An arginine, the second of two in a row in a loop, marks one side of the binding site on the DUF930 domain-containing protein from Ancylobacter. The rest of the site takes in a short strand and helices bearing both leucines and polar side chains. The binder is a helical miniprotein of 74 residues.

Target sequence: MIRATRMLSEQALDSPRSRGLRRSLATLAGDERMAQLCDLEAMEQVQAWNASFQPDRLVDYALSDTRMEGDTLVAHGGAFRSRRQWYEISFRCELDPSQRKVIGFAFHVGEAIPRDEWAIDNLAASR

Starting binder: MSRLEEVKKIIEEMDDLEPDELIELLLEVKDELTDDEIDEAIDAFLERLKERGEKLANLIHAKKLIREVVFKNQ

Backbone model:
């Protein structure tokens, strides 16, 4: 896995252009809010790691369920969409519940997922 | 009809809400819109994604991505 040296999700949320979306995010139930913070961090980290990726959608449970290990959200079978193609991603997202932010992140970008393997209607319609 | 209103109508009629298609549209008309009008069009697109159930993390990142591409090409 690639270990992030700097968290990027807090900076993305602090933009004045995202104030309304940040407010909406803050109203989510705690476990859902934490999962979405991790998903945002993942997309920011992938784009920063390789600029040829332009993530515009991420499903952290696409290939297998996520799980919590203490205050760490573990996604073994996530997927993200970039340029109309889905790629596998796995990540570990360390959270600080008292500060409600991501404090550690590690990830691995896998292979492009063949179209016949991702039930396109379920991914396109529900996400 | 103003240019912004034409762009908003195109966005409302999109069947597939793809950021790449919005980017192409905005790059074609950016000289006819102010920066605030461009942002208004982006927000209209994102509202359609939100209405289709797109999660907030995806909206936040997509907004940043679309803005970076459109304003970088000024």
């Amino acid at each position: 896995m690639i270990r992030a040296t700097r968290m990027l999700s807090e900076q993305a949320l602090d933009s004045p252009r995202s104030r309304g979306l940040r407010r909406s995010l803050a109203t989510l139930a705690g476990d859902e809010r934490m999962a979405q913070l991790c998903d945002l961090e993942a997309m920011e980290q992938v784009q920063a790691w390789n600029a040829s990726f332009q993530p515009d959608r991420l499903v952290d449970y696409a290939l297998s369920d996520t799980r919590m290990e203490g205050d760490t959200l573990v996604a073994h079978g996530g997927a993200f969409r970039s340029r109309r193609q889905w790629y596998e991603i796995s990540f570990r997202c360390e959270l600080d519940p008292s500060q409600r932010k991501v404090i550690g992140f590690a990830f691995h970008v896998g292979e492009a997922i063949p179209r016949d393997e991702w039930a396109i209607d379920n991914l396109a319609a529900s996400r | 009809m103003s240019r912004l209103e034409e762009v908003k109508k195109i966005i409302e009629e999109m069947d597939d809400l793809e950021p790449d298609e919005l980017i192409e549209l905005l790059l074609e008309v950016k000289d006819e819109l102010t920066d605030d009008e461009i942002d208004e069009a982006i927000d209209a697109f994102l509202e359609r994604l939100k209405e289709r159930g797109e999660k907030l993390a995806n909206l936040i990142h997509a907004k940043k991505l679309i803005r970076e591409v459109v304003f970088k090409n000024q």

The structures and binding effects described here may be plausible, but all are computed and none is measured. Each round makes substitutions in the best binder so far, called the parent sequence, and compares the variant with it.

Round 1 tests H61F in the binder's fourth helix. H61 rests against target M43, E44, Q47 and P55, and hydrogen-bonds to E44, Q47 and the P55 backbone. With this substitution, the binder is predicted to bind less strongly. Phenylalanine keeps the packing and also reaches target L40, but its ring has no polar atoms, so the lost hydrogen bonds are the likely cost.

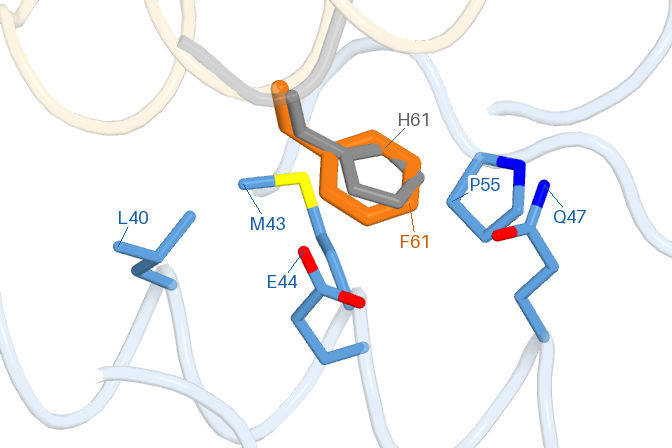
H61F beside target M43, E44, Q47 and P55, with the old side chain gray, the new one orange and target residues blue. Throughout, dashed lines are the polar contacts of just the one model drawn; only those that persist from model to model count as bonds in the text.

Round 2 tries I60D, one position earlier, where isoleucine lies against target L21 and L40. Introducing it lowers the predicted affinity. Aspartate still touches L21 and hydrogen-bonds to target S18, but loses L40. Placing a charge among leucines probably costs more, in shed water, than the new bond repays.

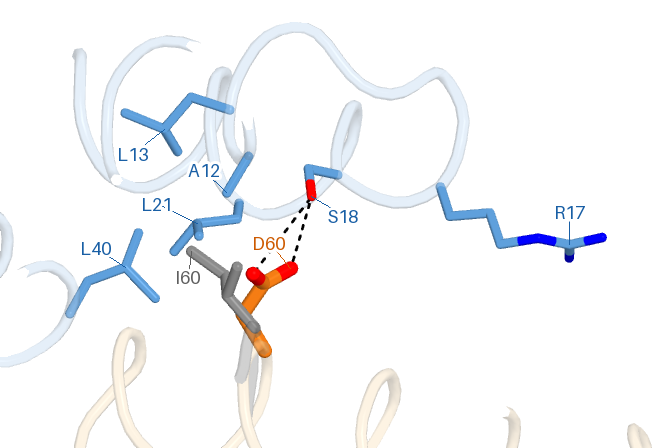
I60D with target S18, L21 and L40.

Round 3 puts the opposite charge against the same leucines with I60R. In the model, this mutant looks like a step backward. Arginine also trades L40 for a bond to target S18, and even forms a salt bridge with target E44. Since both charges fare poorly, the patch seems to prefer a nonpolar partner.

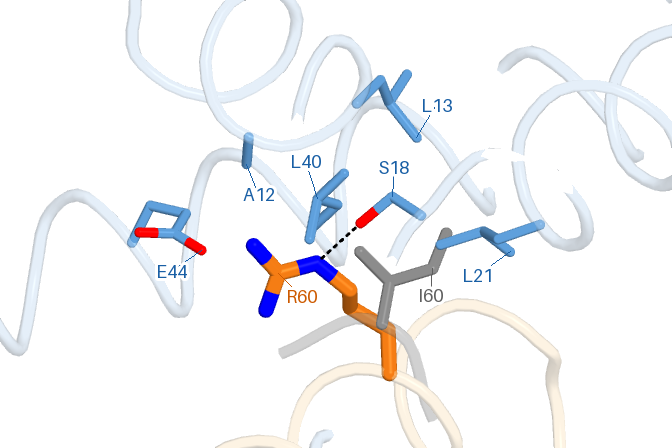
I60R with target S18, L21, L40 and E44.

Round 4 moves to the second helix with D20S. The aspartate only grazes target Q54, R83 and R84. For this variant, predicted affinity rises. Serine hydrogen-bonds to R84, suggesting that a small, well-placed hydroxyl serves better than a charge with no close partner. D20S enters the parent sequence.

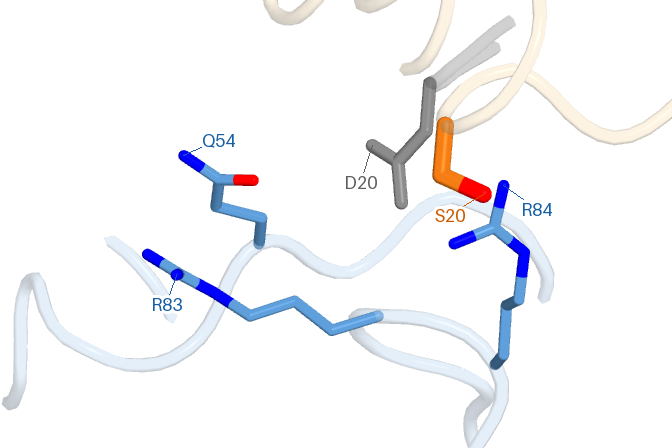
D20S near target Q54, R83 and R84.

Round 5 combines N58Q and L59W at the start of the fourth helix. N58 leans on target R57 and hydrogen-bonds to the target's L58 backbone, while L59 touches target L21. So edited, the binder is expected to bind far less strongly. The model cannot place it reliably, leaving no new contacts to interpret. Tryptophan may be too bulky, but the glutamine could also be responsible.

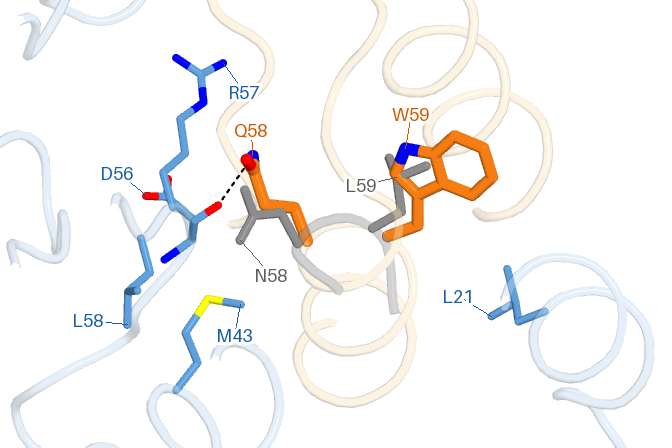
N58Q and L59W with target L21, R57 and L58.

Round 6 pairs K64A with L65Q. K64 lies along target E44 in a salt bridge, and L65 sits against target Q54. Introducing the pair sharply reduces predicted affinity. Alanine merely brushes target A12, glutamine turns to hydrogen-bond with target Q47, and binder S20 and N58 lose their hydrogen bonds. The missing salt bridge is a plausible cause, though it cannot be separated from the change at 65.

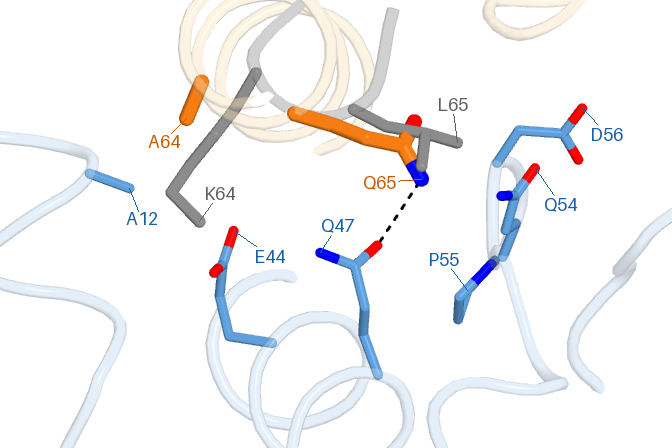
K64A and L65Q with target A12, E44, Q47 and Q54.

Round 7 tests L59F with A62K. L59 contacts target L21, and A62 is just within reach of target D56. Computationally, this mutant looks like a large step backward, and its position on the target is uncertain. Both variants with an aromatic ring at 59 behave this way, which hints at limited room, although each carries a second substitution.

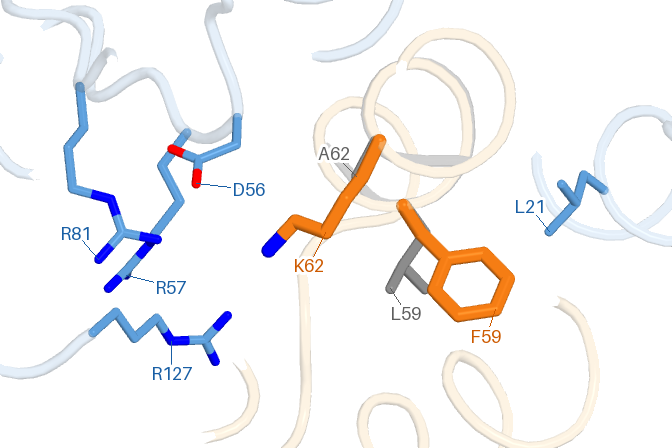
L59F and A62K with target L21, D56 and R57.

Round 8 makes A62L and K64Y, replacing the alanine near target D56 and the lysine paired with target E44. Modelled affinity falls relative to the parent sequence. Leucine now meets D56, and tyrosine rests on target A12 and hydrogen-bonds to target Q11. These gains apparently fail to offset the loss of the E44 salt bridge and, again, the bonds from binder S20 and N58.

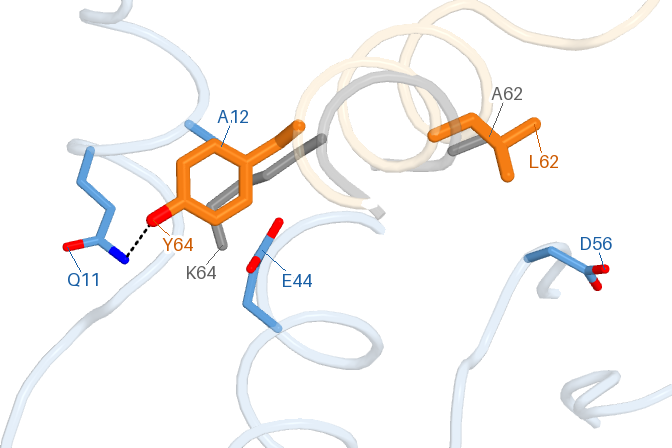
A62L and K64Y with target Q11, A12, E44 and D56.

Round 9 combines L56A and L65P. L56 nestles among target S24, L25 and L28, with its backbone bonded to target Q36, while L65 touches target Q54. With these substitutions, predicted binding is much weaker. Alanine keeps the backbone bond but packs only against L25. Proline still meets Q54, yet it lacks the amide hydrogen a helix needs. Either the emptied hydrophobic patch or a distorted helix could explain the drop.

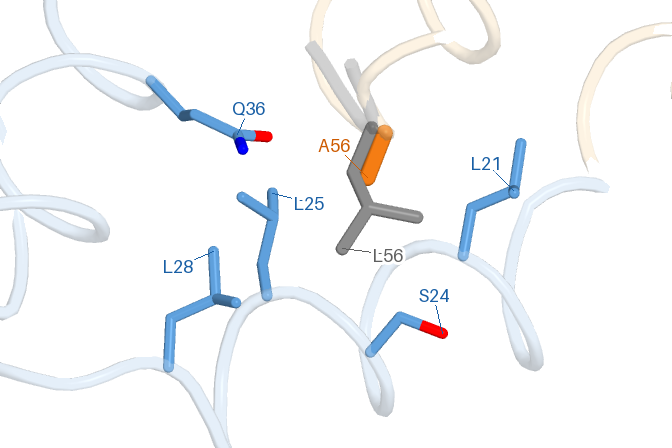
L56A with target S24, L25, L28 and Q36.

Round 10 tries N58D with L65K. The asparagine contacts target R57 and the target's L58 backbone, and the leucine contacts target Q54. Introducing both greatly decreases computed affinity. Aspartate stays against R57 without the backbone bond, lysine hydrogen-bonds to Q54, and binder S20 loses its bond to target R84. Every variant so far that replaces L65 does badly, so suspicion falls there, without proof.

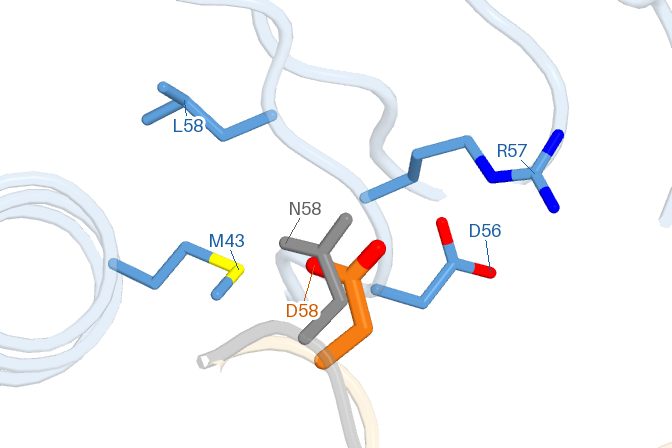
N58D with target D56, R57 and L58.

Round 11 tests E18A and N58E. E18, in the loop before the second helix, forms a salt bridge with target R84, and N58 again starts against target R57 and L58. The mutant looks like a setback in the prediction. Alanine makes only glancing contact with target D56 and R81, while glutamate keeps the asparagine's contacts and adds target M43. Binder D16 takes up a salt bridge with R84 as S20 loses its bond there. These exchanges offer no clear explanation.

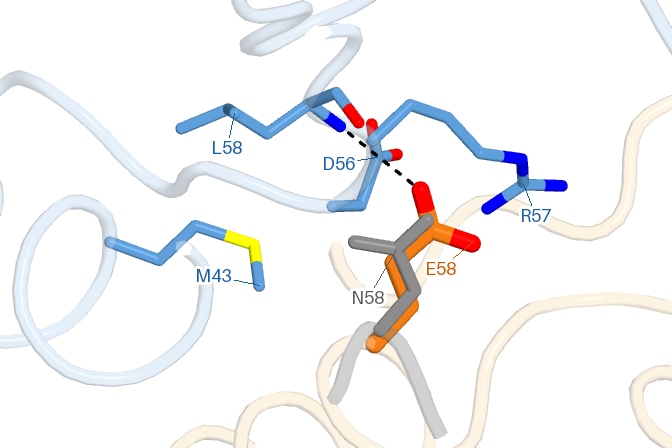
N58E with target M43, R57 and L58.

Round 12 makes P19V and E21W in the second helix. P19 rests on target D56, and E21 forms a salt bridge with target R84. For this variant, predicted affinity goes up. Valine keeps the packing and adds a backbone hydrogen bond to D56, using the amide hydrogen that proline lacks. Tryptophan lies against R84, and aromatic rings often pair well with arginine. Either or both may account for the gain, and both join the parent sequence.

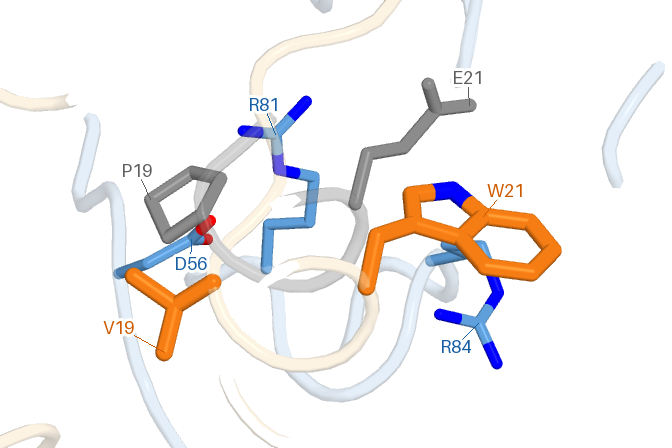
P19V and E21W with target D56, R81 and R84.

Round 13 combines E18A with N58D. In the current parent sequence, E18 touches target R81, bonds to the R83 backbone and pairs with R84, but also presses against the like-charged target D56. N58 now contacts only target R57. With this pair, the binder is expected to bind more strongly. Alanine rests on R84, and aspartate keeps R57 and restores the bond to the target's L58 backbone. Binder L17 gains backbone bonds to target R57 and R127, and binder R52 to R127, although the bonds to target Q47 disappear.

Relief of repulsion may let the loop settle closer. Both substitutions appeared earlier in weaker variants, so their value seems to depend on the surrounding sequence. Both are carried forward.

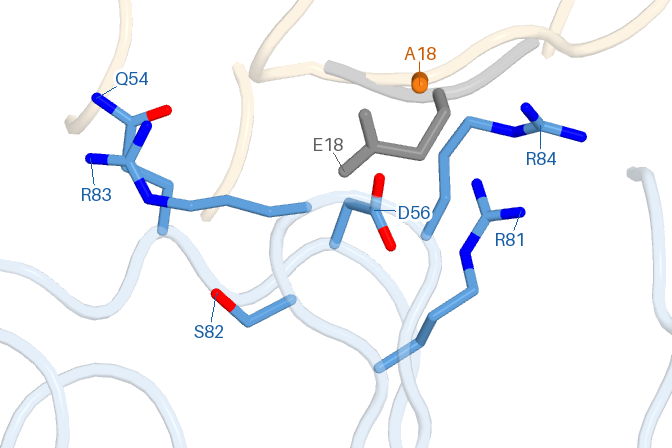
E18A with target D56, R81, R83 and R84.

Round 14 tests D39N in the third helix, where the binder's aspartate lies against target R17 in a salt bridge. Introducing it leaves predicted affinity essentially unchanged. Asparagine hardly reaches R17, so the bridge seems to contribute little, as is common for ion pairs exposed to water. The parent sequence keeps its aspartate.

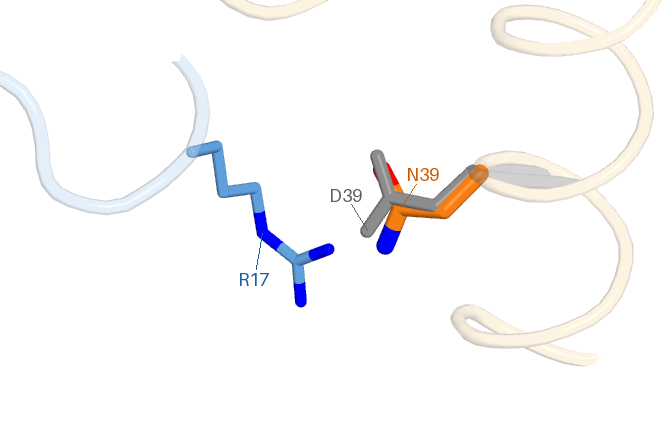
D39N beside target R17.

Round 15 pairs D16L with L65I. D16 now forms salt bridges with target R81 and R84, touches S126 and hydrogen-bonds to the R127 backbone. L65 lies against target Q47 and Q54. The modelled mutant looks like a major step backward. Isoleucine preserves the contacts at 65. Leucine at 16 touches R84, S126 and R127 but makes no polar bonds, and the backbone bonds from binder L17 and R52 vanish. This points toward D16 as an anchor, though isoleucine, which suits helices less well than leucine, may contribute.

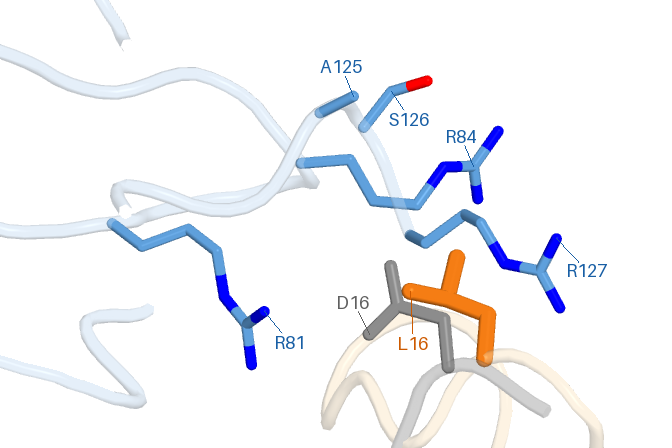
D16L with target R81, R84, S126 and R127.

Round 16 tries I60A, where isoleucine now contacts target A12, L13, L21 and L40. Computed affinity stays about level. Alanine retains only L40, so the extra packing appears dispensable, and the earlier losses at this position probably reflect charge more than missing bulk. The parent sequence keeps I60.

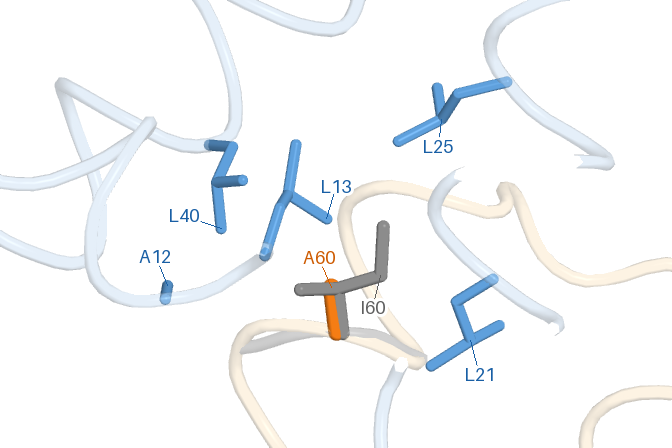
I60A with target A12, L13, L21 and L40.

Round 17 combines A57S and H61R. A57 fits against target Q36 and L40, with its backbone bonded to Q36. H61 packs against target M43, E44 and P55 and hydrogen-bonds to the latter two. With these substitutions, the binder is predicted to bind less strongly. Serine loses L40. Arginine keeps the packing and the P55 bond, forms a salt bridge with E44 and bonds to target Q47, but binder L17 loses its backbone bonds and D16 loses target R81. The polar serine or the longer arginine may shift how the binder sits.

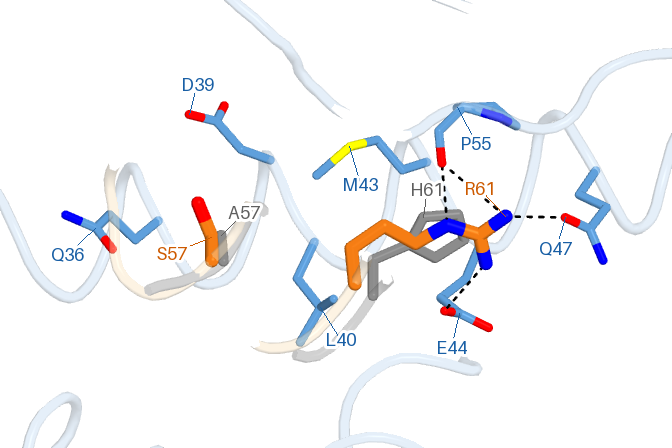
A57S and H61R with target Q36, L40, M43, E44 and P55.

The best design is therefore the one from round 13, carrying E18A, P19V, D20S, E21W and N58D. It is predicted to bind far better than the starting binder, and its interface is modelled with confidence.

Final binder: MSRLEEVKKIIEEMDDLAVSWLIELLLEVKDELTDDEIDEAIDAFLERLKERGEKLADLIHAKKLIREVVFKNQ

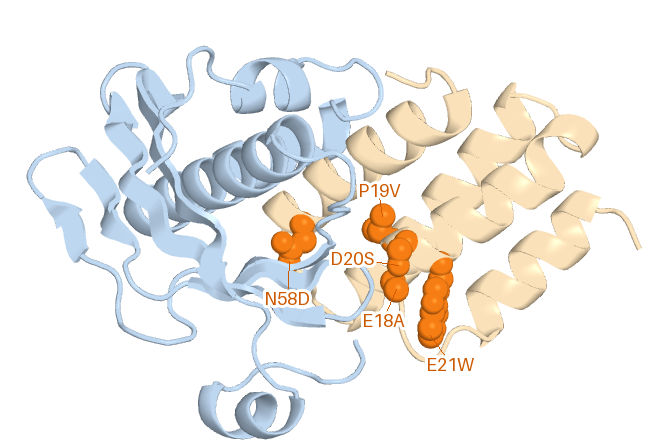
The final complex, with the target pale blue, the binder pale orange and side chains that differ from the start as orange spheres.

Against this target, the predictions favor a binder that holds two areas. The fourth helix supplies the core, where H61 offers a compact, hydrogen-bonding ring to target E44 and P55, and position 60 needs a nonpolar side chain, which can be small. Evidence from paired substitutions also supports L56, A57 and L59 against the target's leucines, K64 opposite target E44, and L65 beside target Q47 and Q54. At 58, aspartate suits target R57 and the neighboring backbone in the final sequence.

At the arginine-rich area, the predictions favor an acid at binder position 16 for target R81 and R84, small neutral residues at 18 and 20, and a free backbone amide at 19 for target D56 together with an aromatic ring at 21 against R84. The salt bridge from binder position 39 appears optional. They disfavor charge at 60 and phenylalanine at 61 and, less certainly, aromatic bulk at 59 or an acid crowding target D56.